The target is Colicin D immunity protein domain-containing protein.

Target sequence: MSIDLINLAKSAAKKEITADDFETKFFEGWRLEGESGVLAKDSKNIADCLYVIFDLAERYTSHPDRESYELDERALRAELEKALKNHGFL

Starting nanobody, numbered sequentially along the chain: QLQLVESGGGLVQAGGSMRLSCAASGSIAHKPYGWHRQAPGKQRELVAAIFLGGTDYDDSVKGRFTISRDNTKNTVYLQMNSLKVEDTAVYYCARLFVLRPEIAYWGQGTQVTVSS

A model of the two together, with the target as the first chain:
């Protein structure tokens, strides 16, 4: 289940899905896995990676009126790739 | 820049109701938003927050205030019922972050005045 969230982030980093589609599916998946207890069963490496990805997804916005802490699509994809590589998933 | 524009404030008698609106210049979906208030001479305090997993309220407003949002209108609401004189304050909408609570982006505020 939580590997599905990692795979979703990989798809976003590879431009296989849009950043908006990633955002929607990631938060929906995160909520469902949290409610079912799946997130609590993740290995430390998966959990640490998903923590970083959650932060990135929360910062993403599709609107040009973003603040300096927020990310556009290009920045989101770059940061996702970095997080995935740092945790051994790319 | 993210723009948050509050509206709906004004003068209301104690026991009355009022709804505040916060129109955002961008998508609010999946992102935490909050309503804060600042009474004269006091520090700004969180009143209500809406986030992915639900809502949270200050004890002083539980059962009287309801935060909600309409993602299609990029608007966050605060429904205030059974208003008390001590609810008098400037109410601010804020874009919040779960993992970085030190970061927030604020609207200009709207005055709510509750008369006895």
């Amino acid at each position: 289940m939580s590997i599905d969230l990692i795979n979703l982030a990989k798809s976003a980093a590879k431009k296989e899905i849009t950043a908006d589609d990633f955002e929607t599916k990631f938060f929906e998946g995160w909520r469902l896995e949290g409610e079912s207890g799946v997130l609590a069963k993740d290995s430390k490496n998966i959990a640490d990676c998903l923590y970083v990805i959650f932060d990135l997804a929360e910062r993403y916005t599709s609107h040009p009126d973003r603040e300096s802490y927020e990310l556009d699509e290009r920045a989101l994809r770059a940061e996702l790739e970095k997080a995935l590589k740092n945790h051994g998933f790319l | 820049q993210l723009q948050l524009v509050e509206s709906g404030g004004g003068l209301v008698q104690a026991g009355g109701s009022m709804r505040l609106s916060c129109a955002a210049s961008g998508s609010i979906a999946h992102k935490p938003y909050g309503w804060h208030r600042q009474a004269p001479g006091k520090q700004r305090e969180l009143v209500a927050a809406i986030f992915l997993g639900g809502t949270d309220y200050d004890d002083s407003v539980k059962g009287r205030f309801t935060i909600s949002r309409d993602n299609t209108k990029n608007t966050v609401y605060l429904q205030m019922n059974s208003l008390k004189v001590e609810d008098t304050a400037v109410y601010y909408c804020a874009r919040l972050f779960v993992l970085r609570p030190e970061i927030a982006y604020w609207g200009q505020g709207t005055q709510v005045t509750v008369s006895s």

All structures and binding outcomes here are computer predictions, not measurements.

## Position 99

The first mutant changes L to K at position 99 in the binder's CDR3, where the leucine rests against target Y51, F54 and D55. Would you keep it or drop it?

Drop it; predicted binding suffers. No reliable bound arrangement emerges. Although target D55 offers an opposite charge, the aromatic rings beside it probably suit a hydrophobic side chain better.

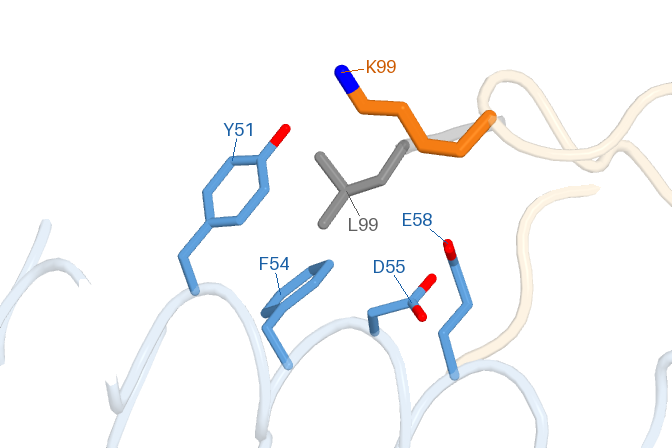
L to K at position 99 is overlaid on the earlier pose, with the old side chain gray, the new one orange and target Y51, F54, D55 and E58 blue. The close-ups each come from a single predicted structure, whose polar contacts are dashed; the text goes by what most predictions agree on, which may be fewer bonds.

## Position 100

Binder R100, in CDR3, lies against target Y69 and hydrogen bonds to it. Does R to L at position 100 weaken or strengthen the association?

It weakens the predicted association, and the binder's placement becomes uncertain. A leucine side chain cannot hydrogen bond, and losing a positive charge may also matter on this acidic surface.

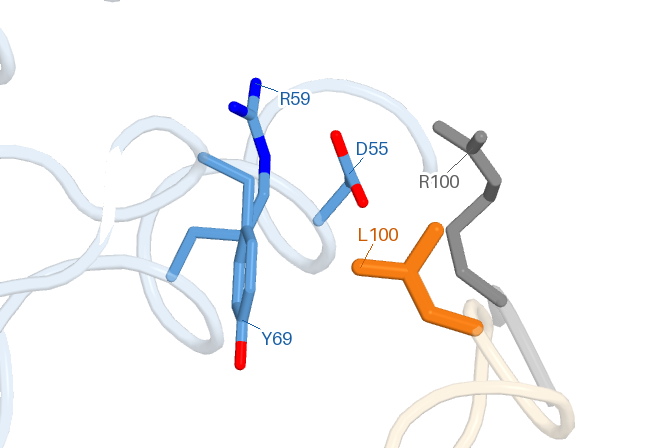
R to L at position 100 is shown with target D55, R59 and Y69.

## Positions 54 and 102

This mutant combines G to S at position 54 in CDR2 with E to G at position 102 in CDR3. Neither original residue touches the target consistently. Should you worry about binding?

No, predicted binding seems about the same, and the starting design remains the running best. Neither new residue makes steady contact. Elsewhere, binder Q1 and L99 gain backbone hydrogen bonds to target D65 and E58, respectively, while binder L2 loses its contacts and binder R100 nears the like-charged target R59. These shifts may cancel out.

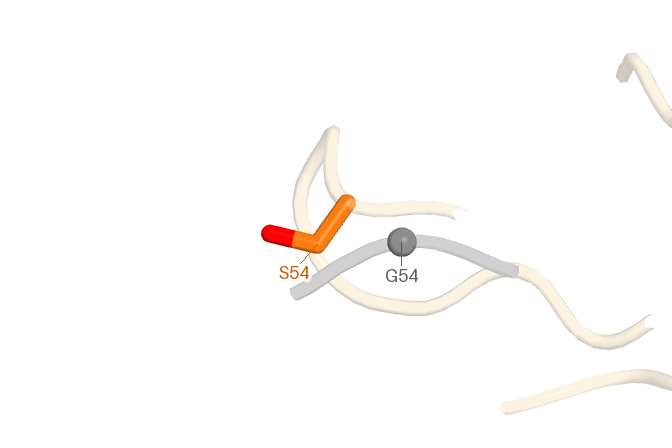
G to S at position 54 is shown, with no target residue close enough to draw.

## Position 95

Binder R95, in CDR3, hydrogen bonds to the backbone of target E58 and forms a salt bridge with target E70. Would you expect R to L at position 95 to destabilise the complex?

Yes, the complex is predicted to be less stable. The mutant has no dependable pose, plausibly because leucine can supply neither polar interaction.

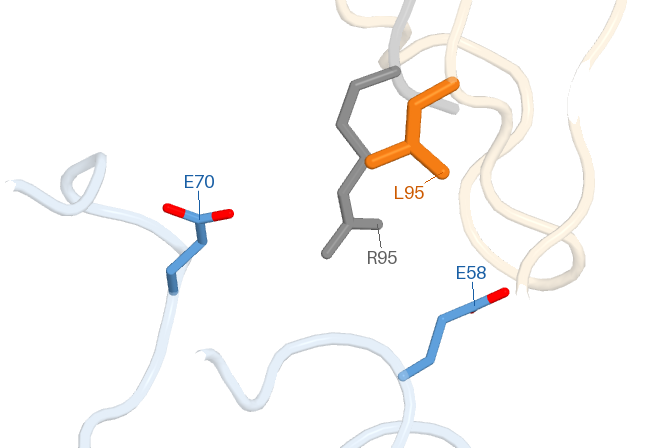
R to L at position 95 appears beside target E58 and E70.

## Positions 31 and 97

Here K to M at position 31 in CDR1 accompanies F to R at position 97 in CDR3. The lysine forms a salt bridge with target E23 and hydrogen bonds to the backbone of target Y60; the phenylalanine lies against target E58, R59 and Y69. Where does this mutant land relative to the running best?

Far below it in predicted binding, with no clear placement. Methionine removes a charge pair, and arginine would put positive charge near target R59. Either could be responsible.

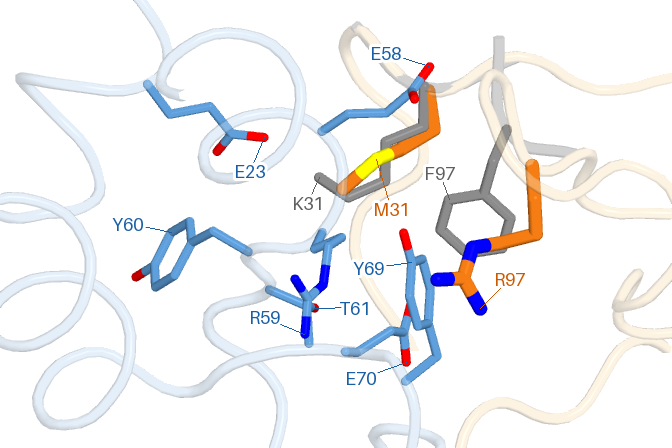
K to M at position 31 and F to R at position 97 are overlaid on the earlier pose, among target residues including E23, E58, R59, Y60 and Y69.

## Positions 99 and 100

Consider L to Y at position 99 with R to V at position 100. The leucine contacts target Y51, F54 and D55, and the arginine bonds to target Y69. Is this a better binder, a worse one or an equivalent?

A worse one, by prediction, and its contacts cannot be trusted. Tyrosine may be too bulky, but removing binder R100 is already costly in the leucine mutant, so the tyrosine's own effect is unknown.

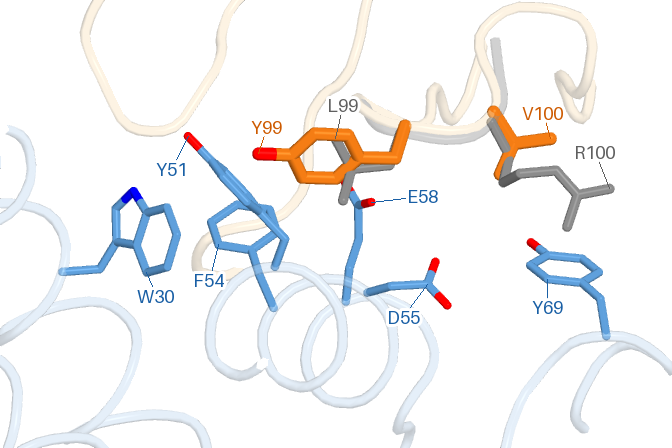
L to Y at position 99 and R to V at position 100 appear with target residues including Y51, F54, D55 and Y69.

## Positions 30 and 95

This mutant pairs H to R at position 30 with R to H at position 95. Binder H30, in CDR1, touches target E23, T24 and F27, while binder R95 bonds to target E58 and E70. Would you keep the pair?

Drop it; computed binding worsens. The model finds no convincing pose. Histidine, shorter and mostly neutral, probably cannot replace the bonds at position 95, though the other mutation may contribute.

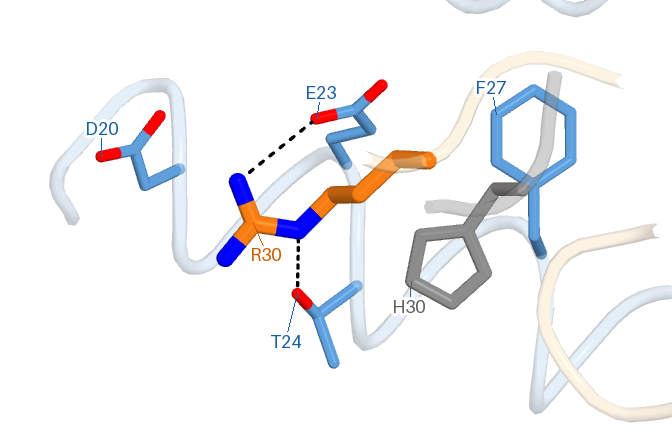
H to R at position 30 is shown with target D20, E23, T24 and F27.

## Positions 95 and 99

Now R to T at position 95 joins L to D at position 99. The arginine bonds to target E58 and E70, and the leucine covers target Y51, F54 and D55. Does the association weaken or strengthen?

It is predicted to weaken greatly, leaving the bound geometry unresolved. Threonine probably lacks arginine's reach, and aspartate would place negative charge beside aromatic rings and target D55. Their effects cannot be separated.

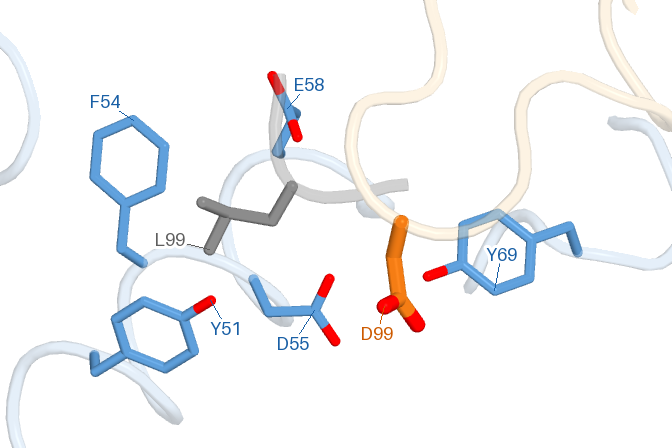
L to D at position 99 is overlaid on the earlier pose, with target Y51, F54, D55, E58 and Y69.

## Position 97

The ring of binder F97 sits against target E58, R59 and Y69. Should you worry that F to K at position 97 might harm binding?

Yes, binding is predicted to worsen, and no reliable pose is found. Lysine could in principle pair with target E58, but losing the flat ring and adding charge near target R59 probably outweigh that.

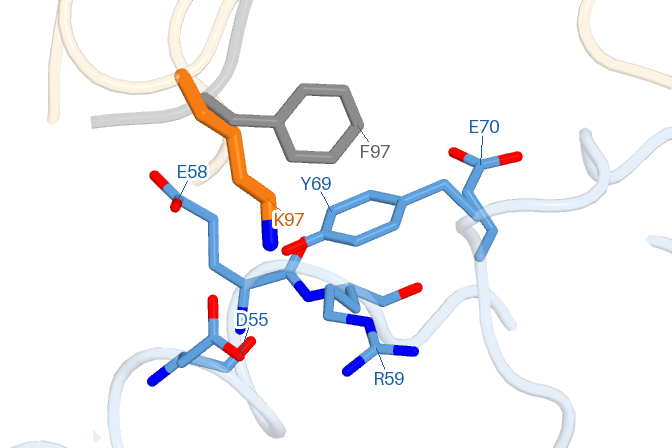
F to K at position 97 is overlaid on the earlier pose, with target D55, E58, R59, Y69 and E70.

## Positions 27 and 105

Binder S27, in CDR1, makes a backbone hydrogen bond to target H63, and binder Y105, in the framework, leans on target E67. Would you expect S to D at position 27 with Y to R at position 105 to destabilise the complex?

Yes, the modelled complex is less stable, and its arrangement is uncertain. Losing the tyrosine ring is one possible cause; adding an aspartate near the target's acidic loop is another.

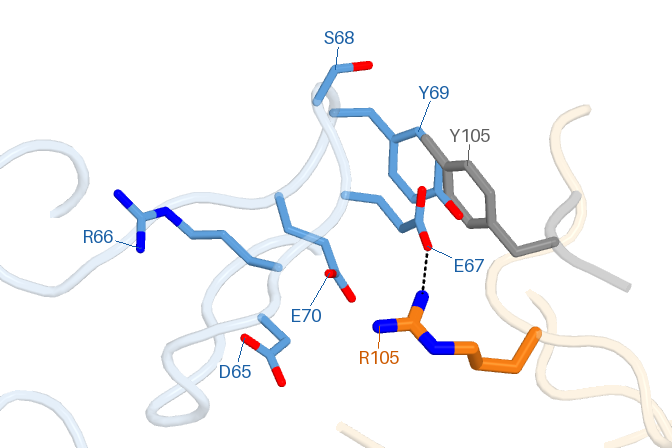
Y to R at position 105 appears with the target stretch from D65 to E70.

## Position 54

Binder G54 has no consistent partner on the target. Where does G to R at position 54 land relative to the running best?

Above it in predicted binding, so this mutant becomes the running best. The arginine only grazes target E35, but binder F51 now settles against target F27 and F54. The gain may come from that aromatic packing or from general attraction to an acidic target.

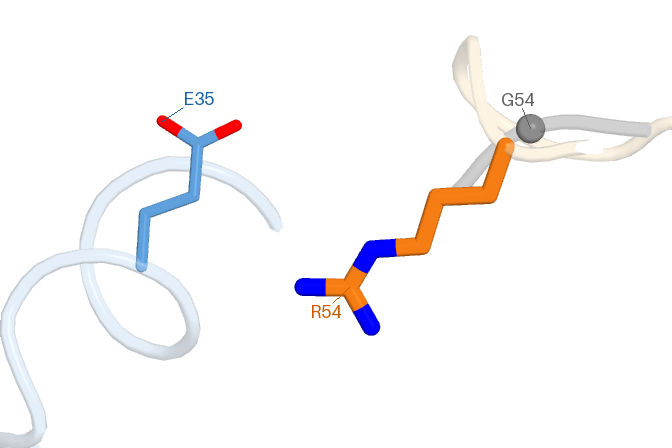
G to R at position 54 is shown with target E35.

## Positions 30 and 97

Consider H to Q at position 30 with F to R at position 97. In the running best, the histidine touches target T24 and F27, and the phenylalanine touches target E58, R59 and Y69. Is this binder better, worse or equivalent?

It is predicted to be far worse, with no trustworthy pose. Every mutant with a positive residue at position 97 has lost ground, which casts suspicion on the arginine without clearing the glutamine.

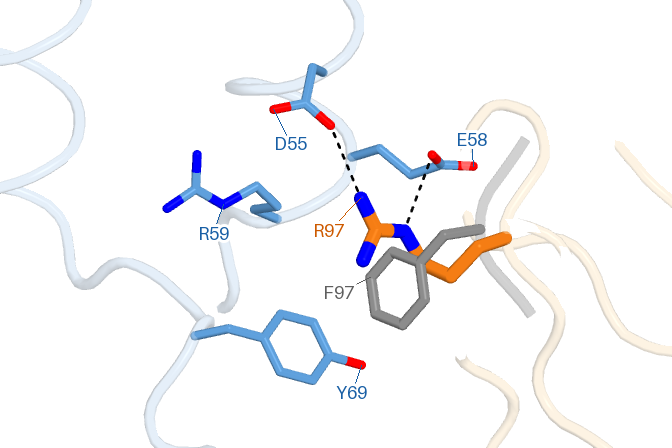
F to R at position 97 appears with target D55, E58, R59 and Y69.

## Position 96

Binder L96, in CDR3, only brushes target E58. Would you keep or drop L to E at position 96?

Either way, predicted binding hardly shifts, and the mutation is not carried forward. The glutamate is just as peripheral, which may explain the tolerance. Among other shifts, binder R100 gains a salt bridge with target D55 and binder L52 meets target R31, while binder R95 loses its bridge to target E70.

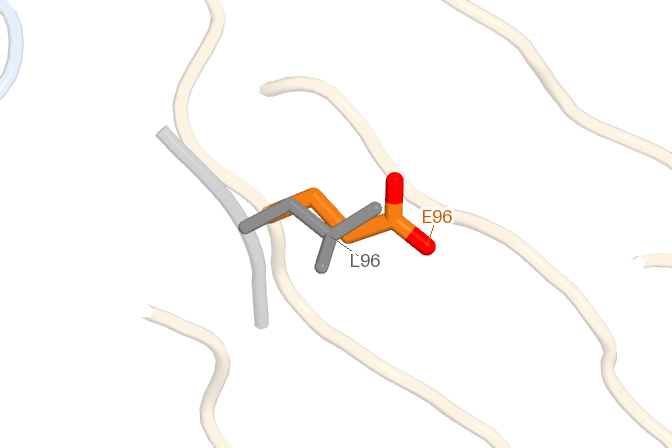
L to E at position 96 is shown, with no target residue near enough to draw.

## Position 30

Binder H30 rests on target T24 and F27. Does H to T at position 30 weaken or strengthen the association?

Neither, by prediction, so the running best keeps its histidine. Threonine lies against target E23 and F27 and hydrogen bonds to the glutamate. Binder K31 gains a bond to the backbone of target E58, while binder F97 leaves target R59. The smaller polar residue seems an even trade.

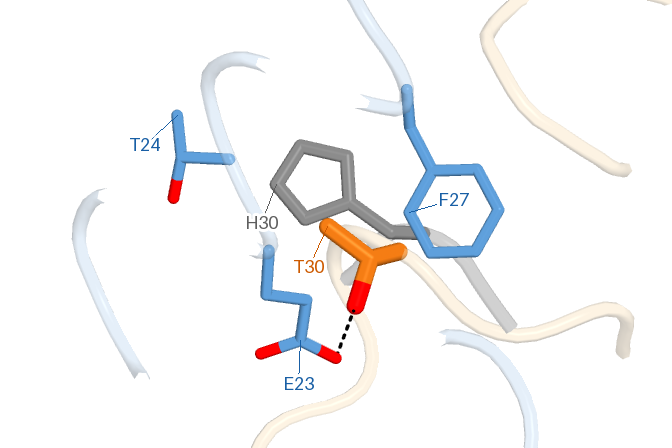
H to T at position 30 appears with target E23, T24 and F27.

## Positions 54 and 103

This mutant combines R to S at position 54 with I to L at position 103 in CDR3. The arginine skims target E35, and the isoleucine lies against target Y69. Should you worry about binding?

No, it is predicted to improve, and both mutations enter the running best. Serine makes no steady contact, while leucine still meets target Y69. Binder Q1 gains a hydrogen bond to that tyrosine, binder K31 bonds to the backbone of target A57, and binder L2 touches target H63. Losses include the salt bridge from binder R95 to target E70.

The binder may be seated differently, but neither mutation can take sole credit. Arginine at position 54 appears dispensable here.

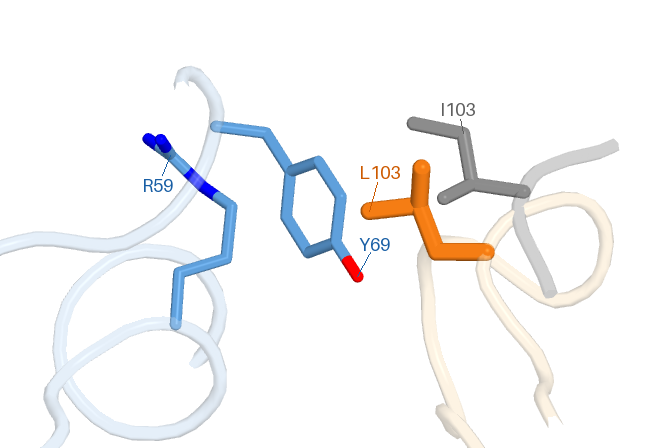
I to L at position 103 is shown with target R59 and Y69.

## Position 100 revisited

Binder R100 now forms a salt bridge with target D55 and presses against the like-charged target R59. Would you expect R to L at position 100 to destabilise this complex?

Yes, predicted stability falls sharply, and the binder has no well-defined placement. Any relief from repulsion seems outweighed by losing arginine's polar bonding, consistent with the same mutation in the starting design.

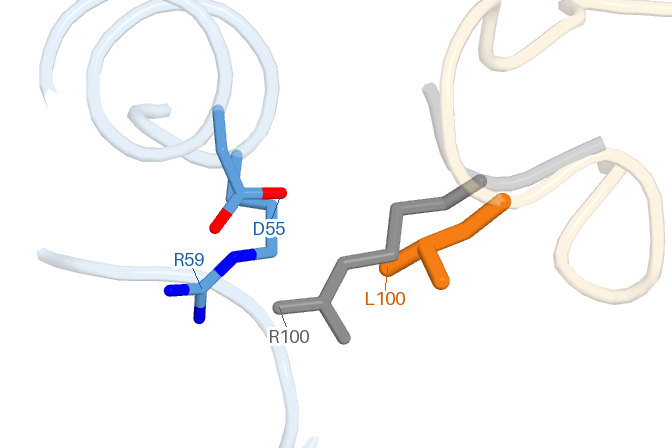
R to L at position 100 appears with target D55 and R59.

## Position 32

Binder P32, in CDR1, makes only glancing contact with target E58. Where does P to L at position 32 land relative to the running best?

Far above it in predicted binding, making this the new running best. The leucine has no steady target contact. Binder R95 regains its salt bridge with target E70, and binder Q1 trades its bond to target Y69 for packing and a backbone hydrogen bond with target D65. Binder L2 and K31 lose their recently gained contacts.

These exchanges do not explain so large a gain. Removing proline's backbone constraint may let CDR1 sit more favorably.

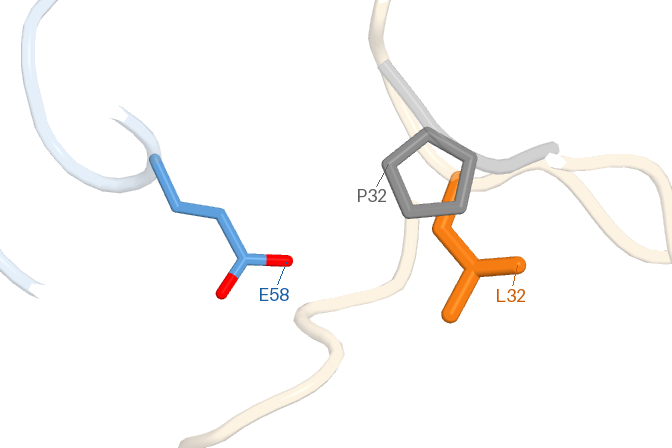
P to L at position 32 is shown with target E58.

## Position 105

Binder Y105 now lies against target E67 and E70 and hydrogen bonds to the latter. Does Y to L at position 105 give a better, worse or equivalent binder?

A worse one, by prediction, so the tyrosine stays. Leucine merely brushes target Y69. Binder K31 gains a bond to the backbone of target Y60, but binder R95 loses its salt bridge and binder Q1 its packing against target D65. The tyrosine's ring and hydroxyl probably help hold this target loop against the binder.

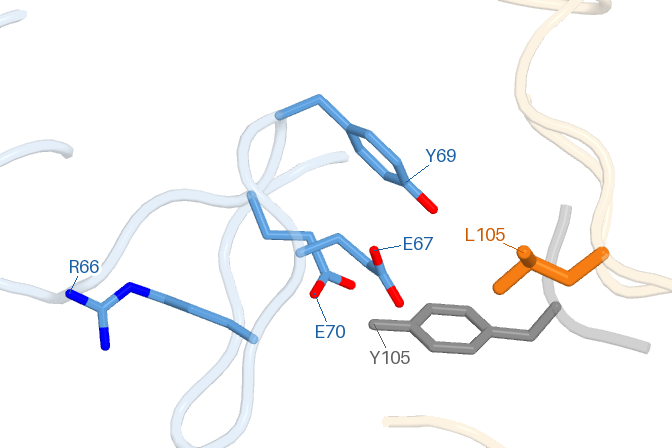
Y to L at position 105 appears with target R66, E67, Y69 and E70.

## What this target wants

The overall best design is: QLQLVESGGGLVQAGGSMRLSCAASGSIAHKLYGWHRQAPGKQRELVAAIFLGSTDYDDSVKGRFTISRDNTKNTVYLQMNSLKVEDTAVYYCARLFVLRPELAYWGQGTQVTVSS

Relative to the start, it carries P to L at position 32, G to S at position 54 and I to L at position 103. Its predicted binding is far better, and its interface is modelled with confidence.

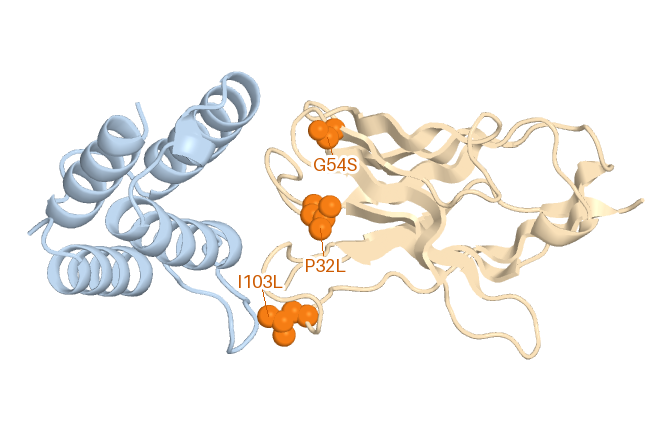
The whole final complex shows the target in pale blue, the binder in pale orange and the side chains that differ from the start as orange spheres.

The predictions favor a CDR3 that combines hydrophobic packing with long, positive side chains. Binder F97 supplies a ring against target E58, R59 and Y69, and binder L103 also meets that tyrosine. Binder V98 and L99 together cover the patch around target Y51 and F54, with backbone hydrogen bonds to target E58. Arginine is preferred at binder position 95, reaching target E58 and E70, and at position 100, pairing with target D55.

Around this core, binder Y105 and Q1 engage the target's acidic loop, binder K31 pairs with target E23, and binder F51 lies against target F27 and F54. Binder position 30 accepts histidine or threonine. Positions with little direct contact also deserve attention, as the strong predicted preference for leucine over proline at position 32 shows.

The predictions argue against positive charge at binder position 97, charged residues at position 99, and replacing binder R95, R100 or Y105 with aliphatic side chains that cannot make their polar bonds.